# An antibody Fv against cytochrome c

Target, cytochrome c from a Verrucomicrobiota bacterium: MMLRWQVTESVLLMALILGSCSKPREDSASTAGEPTTHAGETIFQTRCFVCHGREGQGNGPASTGLGAPVRDLTSPSWQDSASDETIRSVIRNGAQAVGGSAAMTPNRDLSDGQVESLVRYIRTLRRR

Starting Fv, numbered sequentially along each chain: VH: DVQLQESGPGLVKPSQSLSLTCSVTGYSISGNKPWNWIRQFPGNKLEWMGYIFSGGIIVYNPSLKNRVSITRDTSKNQFFLKLNSVTAEDTARYYCTRMGPGDDYWGQGTLVTVSA VL: DIVMTQSQKFMSTSVGDRVSITCKASQNVKKFVAWYQQKPGQSPKLLIYSASRRYTGVPDRFTGSGSGTDFTLTINNMKSEDLADYFCQQYRYVPYTFGAGTKLELK

None of these binders has been made or tested, so all structures and binding effects are predictions.

## The Phe49, His38 and Thr42 patches

Q: Is mutating VH tyrosine 51 to phenylalanine and VL arginine 53 to tyrosine predicted to sacrifice binding strength?

A: No, predicted strength improves greatly, and this mutant becomes the current lead. VH Phe51 keeps the packing against target Phe49 and Val50, a nonpolar patch that may have little use for a hydroxyl. VL Tyr53 still rests on target His38 but loses arginine's hydrogen bond to it. The pose shifts, and neither mutation can be credited alone.

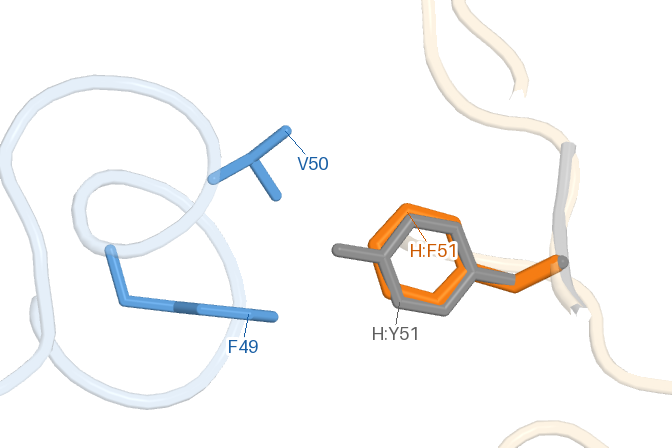
VH tyrosine 51 to phenylalanine beside target Phe49 and Val50, with the old side chain gray (overlaid on the new pose), the new orange and target residues blue. Throughout, dashed lines are the polar contacts of just the one model drawn; the text goes by what most predictions agree on, which may be fewer bonds.

Q: Predict the consequence of VH glycine 102 to isoleucine for target engagement.

A: Probably little change, so the current lead stays. Glycine only grazes target Thr42, whereas isoleucine packs against it, apparently to little benefit.

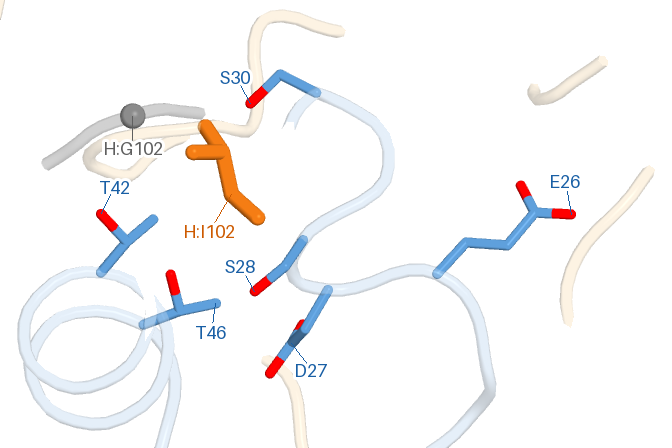
VH glycine 102 to isoleucine, with target residues including Thr42 and Thr46.

Q: Characterise the predicted binding outcome of VH glycine 102 to aspartate.

A: Essentially unchanged binding, and the mutation is not kept. Aspartate packs against target Thr42 and Thr46 and hydrogen-bonds to the latter. Packing grows elsewhere, but VL Tyr96 loses its hydrogen bond to target Arg54, possibly offsetting the gains.

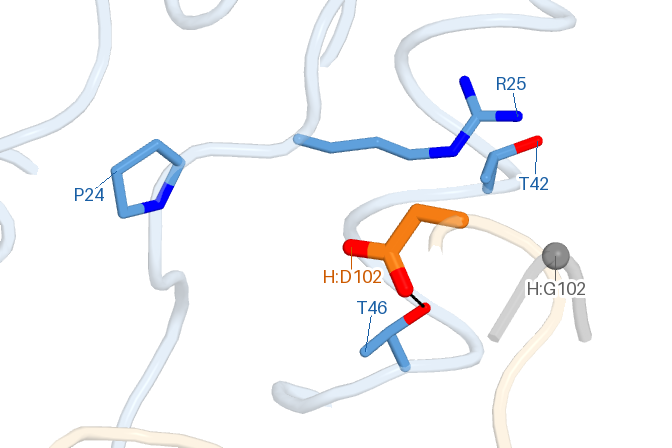
VH glycine 102 to aspartate, with target residues including Thr42 and Thr46.

## Around Pro61 and Arg54

Q: Are VH serine 54 to alanine and VH valine 59 to alanine expected to strengthen the hold on the target?

A: No, predicted binding gets weaker, and both are dropped. VH position 54 has no stable contact in either form. VH Ala59 still meets target Pro61 but may cover its ring less well than valine, though the two mutations cannot be separated.

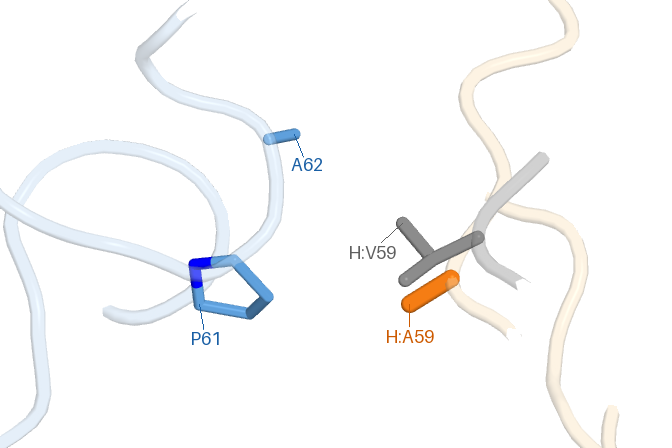
VH valine 59 to alanine, with target Pro61 and Ala62.

Q: Does mutating VL tyrosine 53 to phenylalanine and VL tyrosine 91 to glycine sacrifice predicted strength?

A: No, modelled strength is roughly preserved, and the current lead stands. VL Phe53 still packs on target His38, suggesting the hydroxyl is dispensable. VL Gly91 loses the packing on target Arg54 but keeps the backbone hydrogen bond to it, which needs no side chain. VL Tyr96 loses its own bond to that arginine.

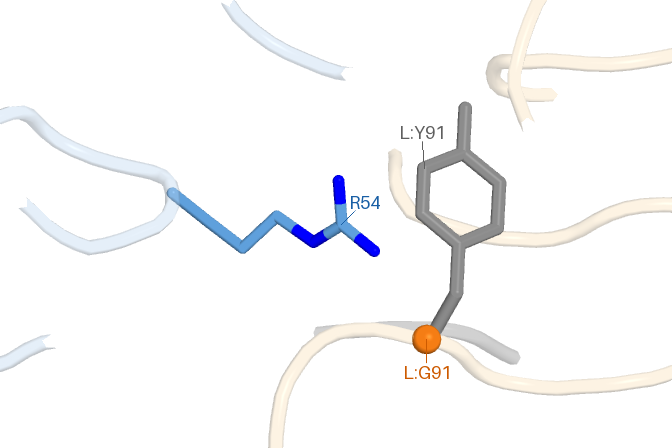
VL tyrosine 91 to glycine, with target Arg54.

## The heavy-chain loops

Q: Predict the consequence of VH phenylalanine 51 to serine and VH phenylalanine 53 to aspartate for target engagement.

A: Probably far weaker engagement, and the mutant is discarded. In the current lead, VH Phe51 covers target Phe49 and Val50, while VH Phe53 covers target Arg47 and Val50. Small polar replacements plausibly strip away this hydrophobic core, but the mutant cannot be placed reliably, so its contacts are unknown.

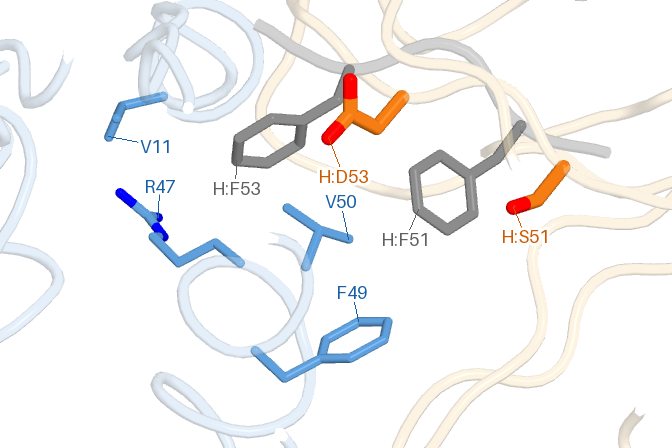
VH phenylalanine 51 to serine and phenylalanine 53 to aspartate, with target Arg47, Phe49 and Val50.

Q: Characterise the modelled binding outcome of VH phenylalanine 53 to tryptophan with VH glycine 55 to arginine.

A: Impaired binding is predicted, so neither is kept. Tryptophan retains the packing on target Arg47 and Val50. Arginine trades a marginal contact with target Glu9 for a hydrogen bond to the backbone of target Ala103. These contacts do not explain the decline, though added bulk or lost glycine flexibility might.

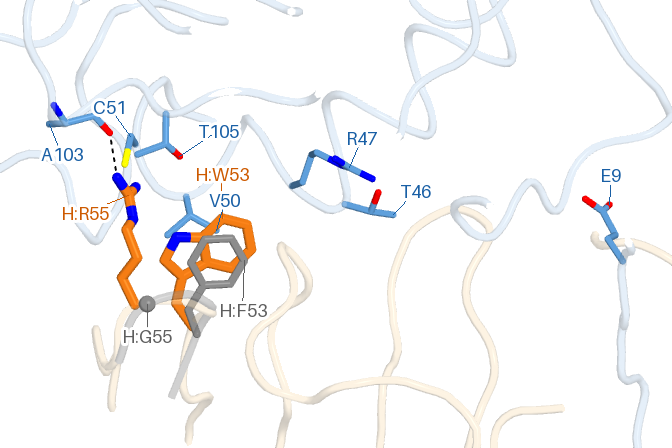
VH phenylalanine 53 to tryptophan and glycine 55 to arginine, with target residues including Arg47, Val50 and Ala103.

Q: Are VH proline 101 to tyrosine and VH glycine 102 to leucine predicted to strengthen the hold?

A: No, predicted binding stays roughly where it was, as does the current lead. Proline packs only on target Gln45, whereas tyrosine also reaches Glu41, Thr42 and Thr46, hydrogen-bonding to Glu41. Leucine settles against target Thr42. Possibly cancelling these gains, hydrogen bonds vanish between VH Asn32 and the target Pro106 backbone, and between VL Tyr96 and target Arg54.

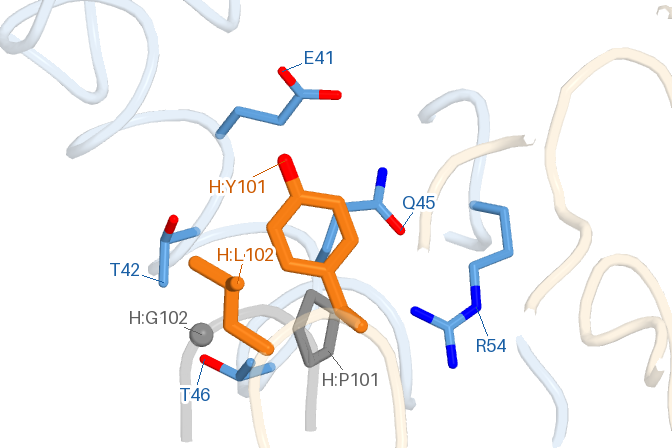
VH proline 101 to tyrosine and glycine 102 to leucine, with target Glu41, Thr42, Gln45 and Thr46.

Q: Is binding strength expected to be sacrificed by VH phenylalanine 53 to valine with VH isoleucine 57 to methionine?

A: Yes, predicted strength falls, and both are dropped. Valine keeps target Val50 but no longer reaches Arg47. Methionine packs on target Cys51, Ala62 and Leu66, where isoleucine makes only glancing contacts, yet this apparently fails to compensate.

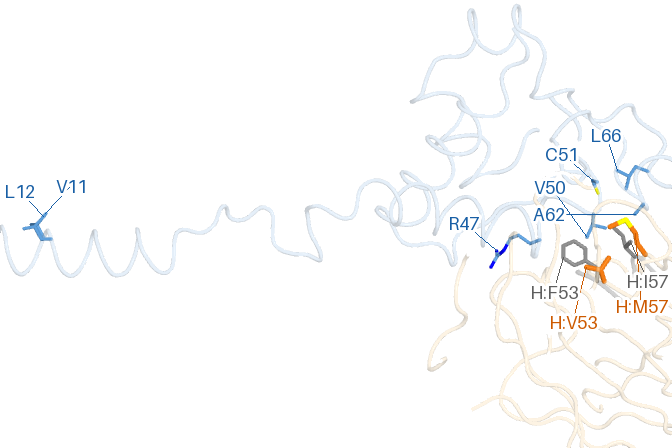
VH phenylalanine 53 to valine and isoleucine 57 to methionine, with target Arg47, Val50, Cys51, Ala62 and Leu66.

Q: Predict the consequence of VH phenylalanine 53 to aspartate and VH aspartate 103 to leucine for target engagement.

A: Probably weaker engagement, so the current lead remains. VH Asp53 forms no salt bridge with target Arg47 and only brushes Val50, while VH position 103 loses its faint contact with target Thr46. VH Asn32 also loses hydrogen bonds to target Pro106 and Asn107. Opposite charge seems a poor substitute for ring packing here.

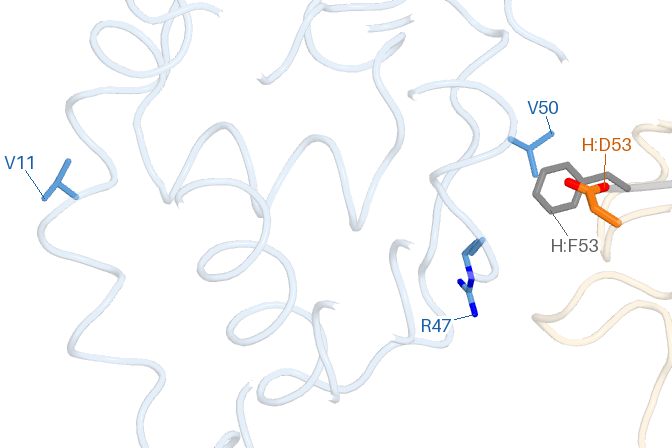
VH phenylalanine 53 to aspartate, with target Arg47 and Val50.

Q: Characterise the computed binding outcome of VH asparagine 32 to lysine.

A: Improved binding is predicted, making this mutant the current lead. Lysine gives up a backbone hydrogen bond to target Arg47 but keeps the packing there and the bonds to target Pro106 and Asn107. It adds bonds to the backbone and side chain of target Thr105, suggesting that a long hydrogen-bond donor suits this loop. VH Lys33 also no longer sits close to the like-charged target Arg47.

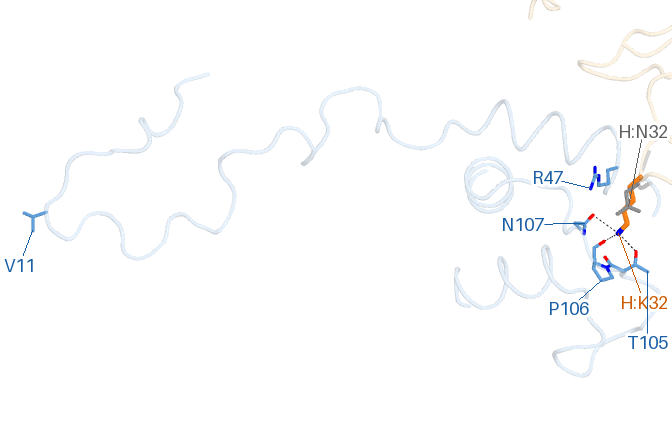
VH asparagine 32 to lysine, with target Arg47, Thr105, Pro106 and Asn107.

Q: Does VH phenylalanine 53 to isoleucine strengthen the predicted hold?

A: No, modelled binding gets weaker, so phenylalanine stays. Isoleucine keeps target Val50 but loses Arg47, and VH Pro34 loses its packing on target Phe49. This single mutation suggests that hydrophobicity is not enough, and that a flat ring against the arginine matters.

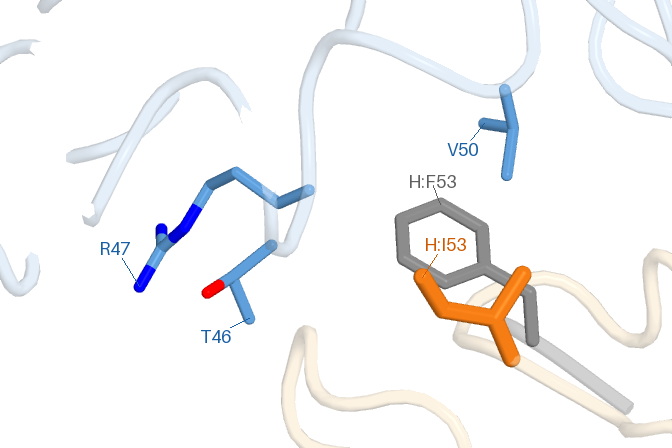
VH phenylalanine 53 to isoleucine, with target Thr46, Arg47 and Val50.

## The Glu55 and Thr105 loops

Q: Do VH glycine 102 to isoleucine and VL arginine 92 to tyrosine sacrifice predicted strength?

A: No, predicted strength improves, and both enter the current lead. Isoleucine adds packing on target Thr42. Tyrosine replaces a salt bridge to target Glu55 with a hydrogen bond, and packs on both Glu55 and Arg54. Isoleucine alone made little difference in an earlier lead, which points to tyrosine, although that mutation is never tried separately.

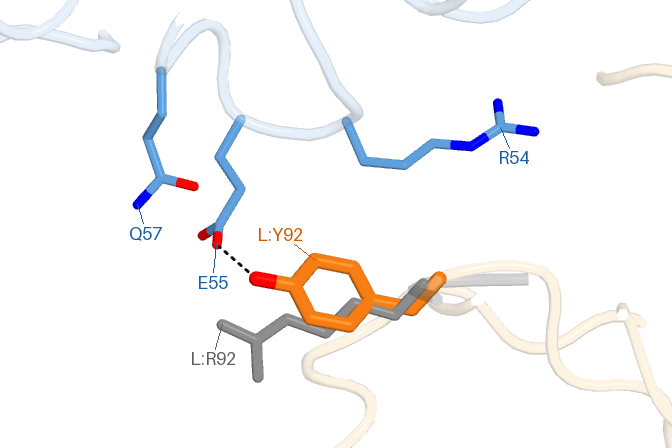
VL arginine 92 to tyrosine, with target Arg54, Glu55 and Gln57.

Q: Predict the consequence of VH lysine 32 to asparagine and VH phenylalanine 51 to tyrosine for target engagement.

A: Probably far weaker engagement, so both reversions are rejected. Asparagine still hydrogen-bonds to target Thr105, Pro106 and Asn107 but misses the Thr105 backbone, and VH Lys33 again approaches target Arg47. Tyrosine keeps the packing on target Phe49 and Val50. The drop exceeds lysine's earlier gain, hinting that the hydroxyl at VH position 51 also costs something.

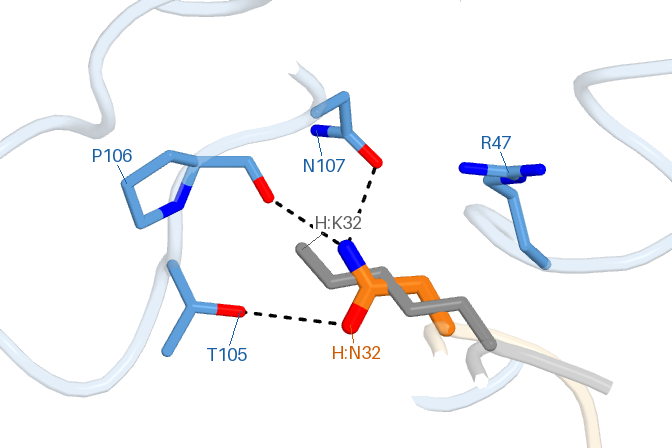
VH lysine 32 to asparagine, with target Arg47, Thr105, Pro106 and Asn107.

## What this target wants

The best design carries VH Lys32, Phe51 and Ile102 with VL Tyr53 and Tyr92, and is predicted to bind far better than the start.

Final sequence: VH: DVQLQESGPGLVKPSQSLSLTCSVTGYSISGKKPWNWIRQFPGNKLEWMGFIFSGGIIVYNPSLKNRVSITRDTSKNQFFLKLNSVTAEDTARYYCTRMGPIDDYWGQGTLVTVSA VL: DIVMTQSQKFMSTSVGDRVSITCKASQNVKKFVAWYQQKPGQSPKLLIYSASYRYTGVPDRFTGSGSGTDFTLTINNMKSEDLADYFCQQYYYVPYTFGAGTKLELK

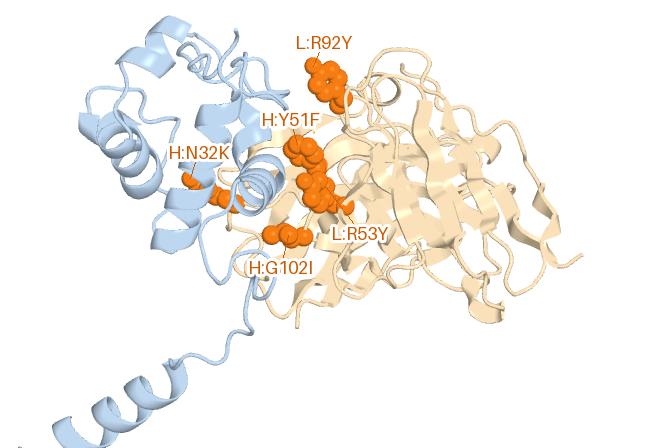
The final complex, with the target pale blue, the binder pale orange and side chains that differ from the start as orange spheres.

The predictions favor phenylalanines at VH 51 and 53 over target Arg47, Phe49 and Val50, and a long donor, lysine, at VH 32 for the target's Thr105 to Asn107 loop. With less certainty, since these come from paired mutations, they favor an aromatic ring at VL 53 against target His38, tyrosine at VL 92 against target Arg54 and Glu55, and valine at VH 59 against target Pro61.

VH 102 tolerates varied side chains, and extra contacts there bring no predicted gain by themselves. Above all, the predictions argue against replacing VH Phe53 with aliphatic or acidic residues, or swapping both core phenylalanines for small polar ones.